Scientist: The target is a LAGLIDADG homing endonuclease domain-containing protein from a marine sediment metagenome.

Target sequence: MYEGITEIEWAQLATWLNSDGSISIQKSRPKRLGLTPIYRSRVAVSNTNRNVMDWLQTRFGGAVYLALRRPGHKPVLVWRCAAAERLALLKQALPYLIVKQDRASLAIRYEEAMTWNGKSEKGRRPSAIMPMVEQERREALYQQSLQLNRKGSVDGSY

Starting minibinder: MSPEEKLLNIIEDIFDLAEEMEEFFKEMKAVMRFIEKLFEKGEYEEAERLSKDFAGYYRMEFKEYMEELRGLVEAMVEVIKKIKEEQ

Colleague: All structures and outcomes here come from computational predictions of the interface, not from measurements.

Scientist: The starting design is our template, the design to beat. Does changing its Glu20 to Asp and Ala30 to Val tighten binding?

Colleague: No, predicted binding is far weaker. On the binder's first helix, Glu20 forms salt bridges with target Arg40, Arg124 and Arg125, while the shorter Asp reaches only Arg125. That loss probably outweighs Val30's added packing against target Leu68.

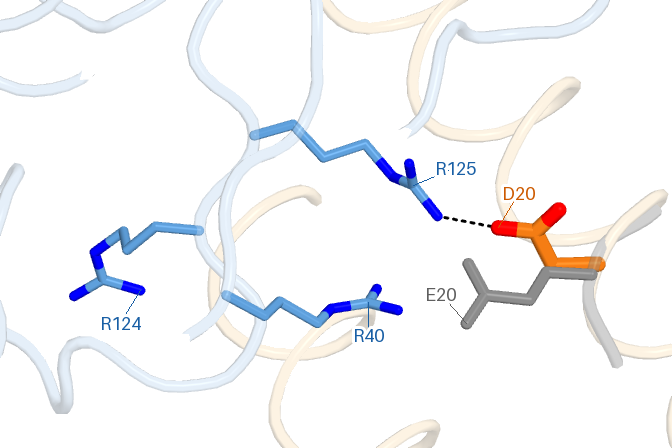
Binder Glu20 to Asp, old side chain gray and new orange, with target Arg40, Arg124 and Arg125 in blue. Only one of the repeated predictions is pictured each time, with dashes for its possible hydrogen bonds; a bond that most other predictions lack is treated as absent in the text.

Scientist: Do Glu12 to Phe and Glu20 to Gln strengthen or weaken the complex?

Colleague: They weaken the modelled complex. Phe12 lies against target Arg32 and Leu35 but gives up the Arg32 salt bridge. Gln20 replaces three salt bridges with a hydrogen bond to target Arg125, suggesting that charge matters there alongside length.

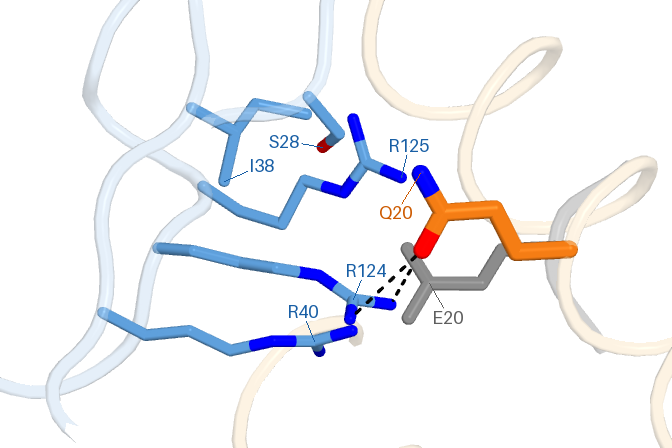
Binder Glu20 to Gln, with target Arg40, Arg124 and Arg125.

Scientist: With Asp16 to Gly and Met60 to Ile, does the binder gain or lose affinity?

Colleague: It loses much of its predicted affinity. Asp16 pairs with target Arg125, and Met60, on the second helix, rests on target Gly62, Ala63, Arg80 and Ala82. The variant cannot be placed reliably, so its contacts offer no explanation.

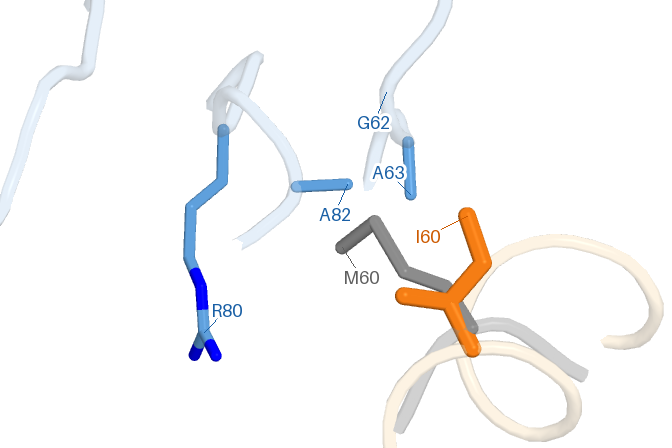
Binder Met60 to Ile, with target Gly62, Ala63, Arg80 and Ala82.

Scientist: Is binding tighter with Asp13 to Thr and Tyr57 to His?

Colleague: No, it is computed to be far weaker. In the template, Asp13 meets the target loop from Arg125 to Ser127, and Tyr57 covers target Ala63 and Tyr65. No dependable arrangement emerges for the variant, and either substitution could be responsible.

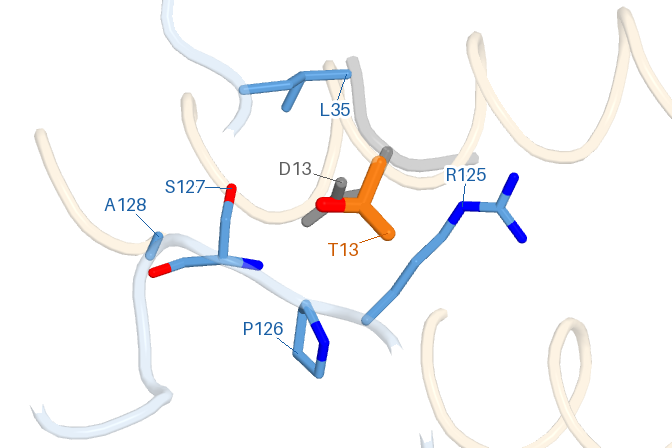
Binder Asp13 to Thr, overlaid on the template's pose, with target Arg125, Pro126 and Ser127.

Scientist: What do Asp16 to Glu and Leu50 to Gln do to the complex?

Colleague: They are predicted to weaken it. Glu16 touches target Pro30 and Ile38 but loses the Arg125 salt bridge. On the second helix, Gln50 still meets target Leu66, though a polar amide probably suits that greasy neighbour less.

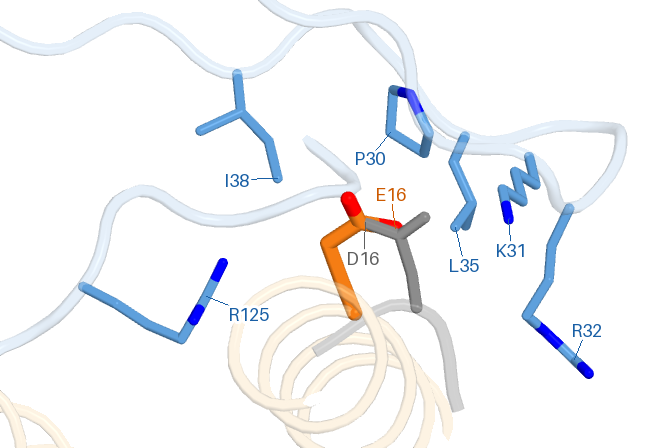
Binder Asp16 to Glu, with target Pro30, Ile38 and Arg125.

Scientist: Is affinity gained or lost with Phe15 to Met and Gly56 to Asn?

Colleague: Neither; predicted affinity is about the same, so the template stays. Met15 leans on target Arg32 as Phe did, and Asn56 adds a hydrogen bond to the target's Gly62 backbone without evident benefit.

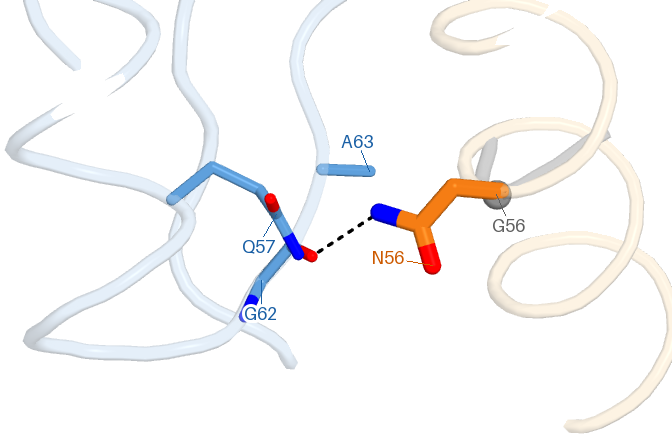
Binder Gly56 to Asn, with target Gln57, Gly62 and Ala63.

Scientist: Does Leu50 to Gln with Ala75 to Gln bind more tightly?

Colleague: No, modelled binding is weaker. Gln75 gains a hydrogen bond to target Ser127 and packing against Ile129, while Gln50 remains beside target Leu66. Both trials containing Gln50 lose ground, which implicates it without isolating it.

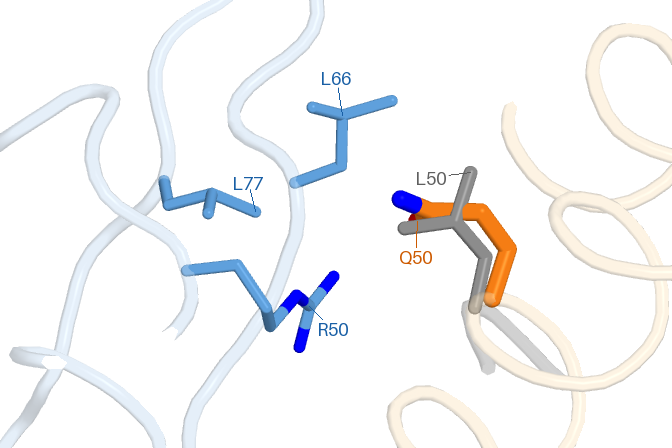
Binder Leu50 to Gln, with target Arg50, Leu66 and Leu77.

Scientist: Do Asn9 to Tyr and Glu61 to Thr strengthen or weaken the complex?

Colleague: They strengthen it in the prediction, and both enter the template. Early in the first helix, Tyr9 packs against target Gly34 and Ala128, where Asn made backbone hydrogen bonds. Thr61 turns a salt bridge with target Arg80 into a hydrogen bond. The ring's broader surface may help, but neither substitution is tested alone.

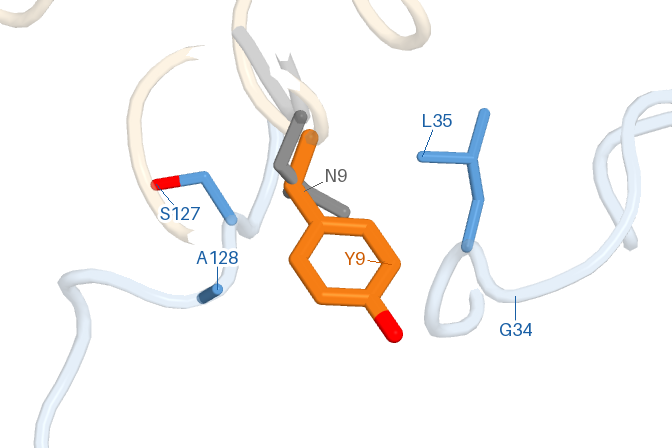
Binder Asn9 to Tyr, with target Gly34, Leu35 and Ala128.

Scientist: Against this new template, how does affinity fare with Phe34 to Leu and Glu68 to Arg?

Colleague: Predicted affinity falls steeply. The binder docks differently, with Leu34 away from the ring's former patch of target Leu66, Leu68 and Pro75. Glu68 pairs with target Arg40 and Arg125, whereas Arg68 finds no lasting partner, plausibly through charge repulsion.

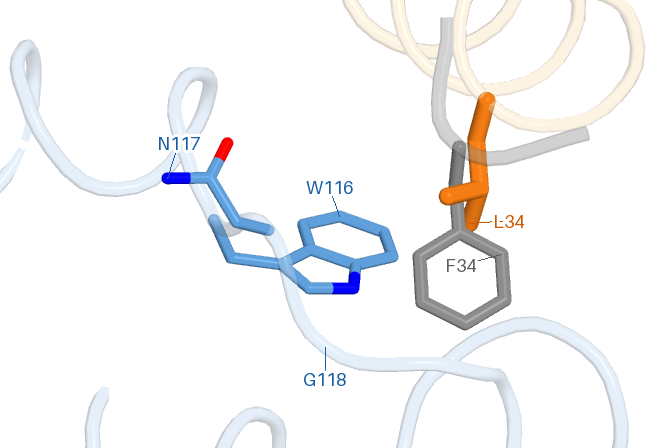
Binder Phe34 to Leu, with the old binder overlaid on the new pose near target Trp116, Asn117 and Gly118.

Scientist: Do Phe15 to Arg and Leu50 to Ala tighten binding?

Colleague: No, weaker binding is expected. Arg15 keeps the contact with target Arg32 but brings like charges together, and the small Ala50 scarcely reaches target Leu66. Either could hurt.

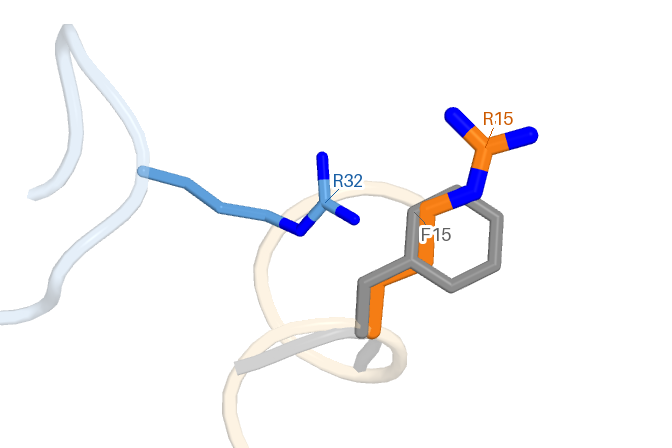
Binder Phe15 to Arg, with target Arg32.

Scientist: Is the complex stronger or weaker when Leu50 to Ala comes with Asp53 to Gln?

Colleague: Far weaker, as modelled. Packing against target Leu66 fades again, and Gln53 stays on target Val64 but loses the salt bridge to target Arg50. Alongside Ala50, this substitution appears costlier than Arg15.

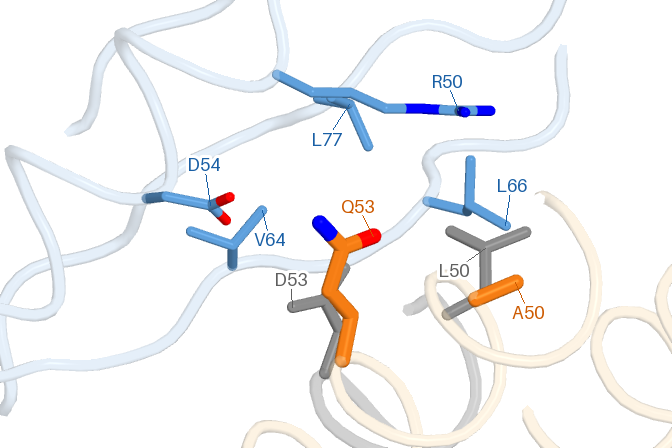
Binder Asp53 to Gln and Leu50 to Ala, with target Arg50, Val64 and Leu66.

Scientist: Do Asp16 to Lys and Glu68 to Gln gain or lose affinity?

Colleague: They lose predicted affinity. Lys16 forms hydrogen bonds to target Thr36 instead of pairing with Arg125. Gln68 hydrogen-bonds to target Arg125 but forfeits its salt bridges. Removing two acids from this arginine-rich surface is a likely cause.

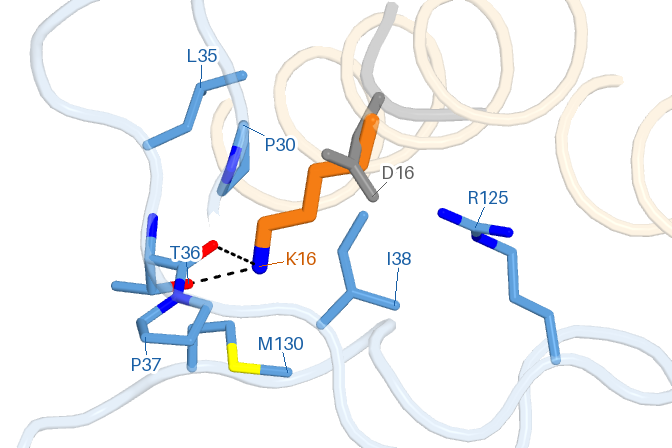
Binder Asp16 to Lys, with the old binder overlaid on the new pose near target Thr36, Ile38 and Arg125.

Scientist: Does the variant with Glu12 to Lys and Arg49 to Ser bind more tightly?

Colleague: No, computed binding is essentially unchanged, and neither is kept. Lys12 still touches target Leu35, and Ser49 target Arg50. Their former salt bridges, to target Arg32 and Asp54 respectively, seem dispensable, though relieving repulsion from Arg50 may compensate.

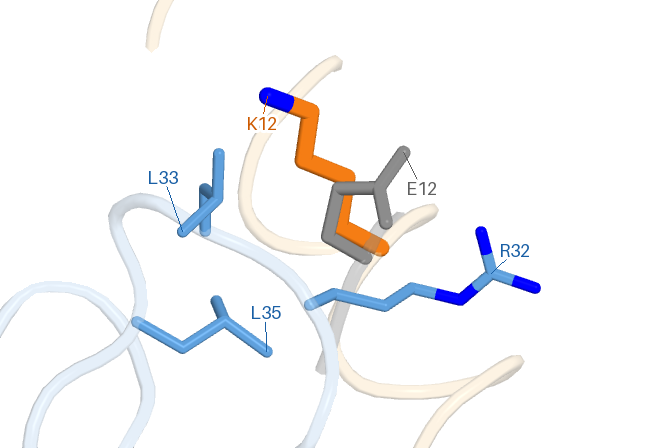
Binder Glu12 to Lys, with target Arg32, Leu33 and Leu35.

Scientist: Do Phe34 to Asn and Met60 to Arg strengthen or weaken the complex?

Colleague: They greatly weaken the predicted complex, leaving no trustworthy placement. Both original side chains cover largely nonpolar target patches, around Leu66 and Ala63 respectively, which polar replacements probably suit poorly.

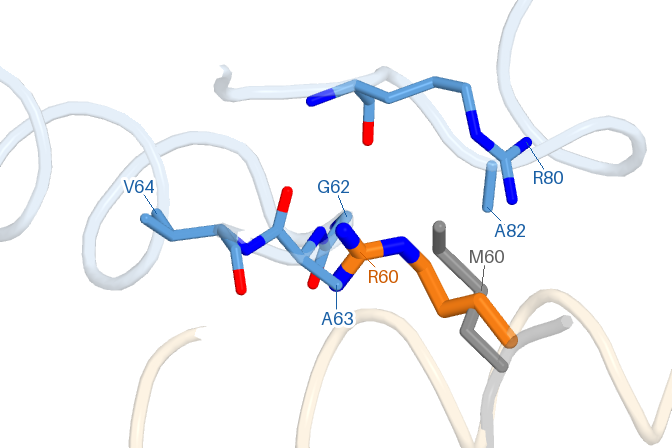
Binder Met60 to Arg, overlaid on the template's pose, with target Ala63, Arg80 and Ala82.

Scientist: What happens to affinity with Asp13 to Pro and Glu64 to Asp?

Colleague: It is predicted to drop sharply. Pro13 gains packing against target Leu35, Arg124 and Pro126, but may distort the first helix. The shorter Asp64 loses Glu's salt bridge to target Arg80 and hydrogen bond to the Ala83 backbone.

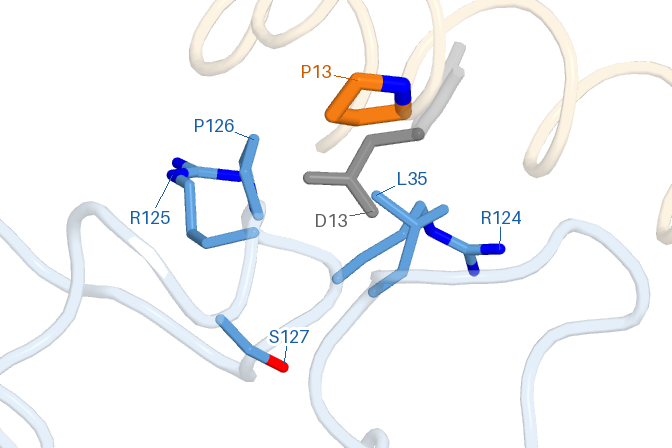
Binder Asp13 to Pro, with target Leu35, Arg124 and Pro126.

Scientist: Is binding tighter with Asp13 to Ala and Gly56 to Met?

Colleague: No, predicted binding is about level, so the template stands. Ala13 settles against target Arg125 and Pro126, which Asp only grazes, and Met56 reaches target Gln57. Salt bridges lost elsewhere may offset this packing.

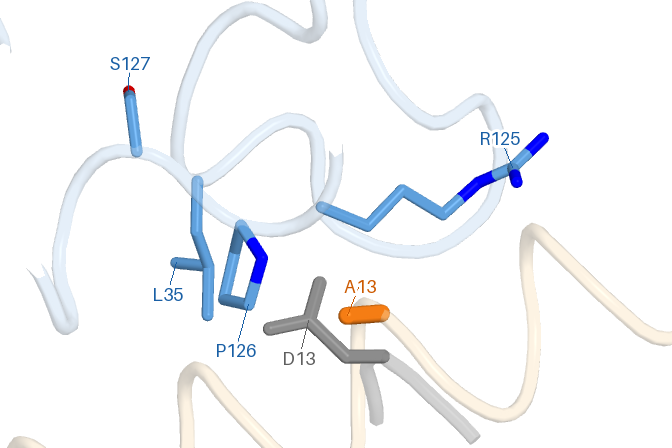
Binder Asp13 to Ala, with target Arg125 and Pro126.

Scientist: Do Asp13 to Thr and Glu20 to Ile make the complex stronger or weaker?

Colleague: Much weaker in the prediction. The binder shifts, bringing Thr13 to target Ile38 and Ile20 to target Ser28. Position 20 loses its salt bridges to target Arg40 and Arg125, again suggesting a need for glutamate.

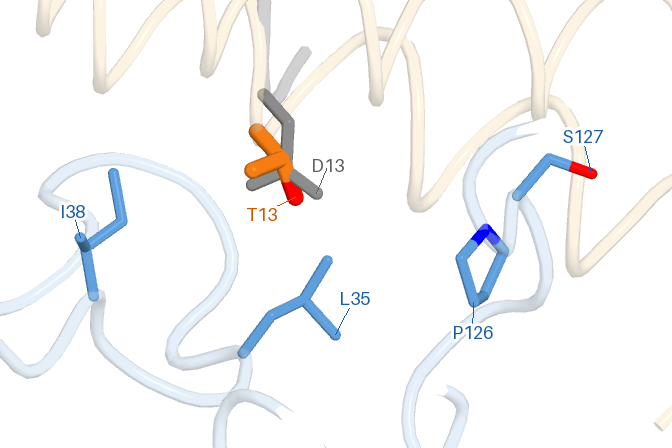
Binder Asp13 to Thr, with target Leu35, Ile38 and Pro126.

Scientist: Does the binder gain or lose affinity with Asp16 to His and Glu67 to Asp?

Colleague: It gains predicted affinity, and both are kept. His16 trades the salt bridge for hydrogen bonds to target Ser28 and Arg125, and lies against Ser28, Arg29 and Pro30. Binder Asp13 now pairs with Arg125. Asp67 merely brushes target Lys122 and Gly123, where Glu had no stable contact, so His16 seems the likelier contributor, though that is unproven.

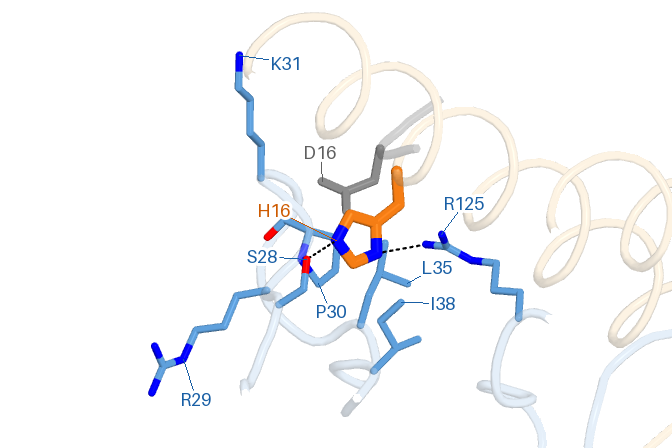
Binder Asp16 to His, with target Ser28, Arg29, Pro30 and Arg125.

Scientist: Which design is best overall?

Colleague: The one combining Asn9 to Tyr, Asp16 to His, Glu61 to Thr and Glu67 to Asp. Its interface is confidently modelled, and its predicted binding is far better than at the start.

Final sequence: MSPEEKLLYIIEDIFHLAEEMEEFFKEMKAVMRFIEKLFEKGEYEEAERLSKDFAGYYRMTFKEYMDELRGLVEAMVEVIKKIKEEQ

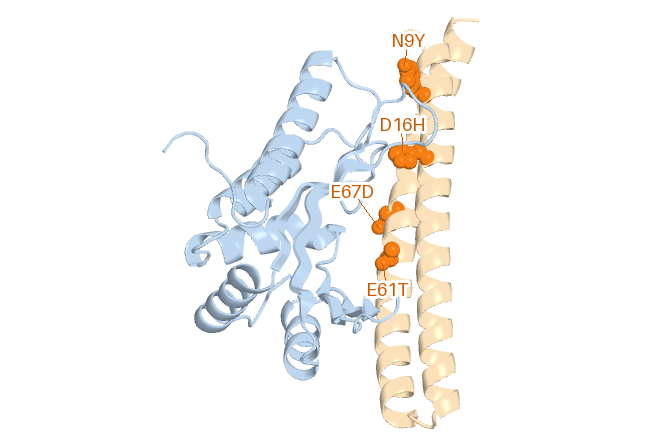
The final complex, target pale blue and binder pale orange, with substituted side chains as orange spheres.

Scientist: So what does this target want from a binder?

Colleague: The predictions favor long acidic side chains facing its arginines: binder Glu20 and Glu68 at target Arg40 and Arg125, and Glu64 at target Arg80. They also favor bulky hydrophobic cover, with binder Phe34 and Leu50 around target Leu66, and Tyr57 and Met60 around target Ala63. Binder Asp53 seems worth keeping, and the rings of Tyr9 and His16 appear to suit the target's loops.

Since the substitutions come in pairs, these preferences are inferences. Binder positions 12, 49 and 56 look tolerant. The predictions argue against shortening, neutralizing or reversing the key acids, making the hydrophobic residues smaller or polar, and putting Pro or Thr at binder position 13.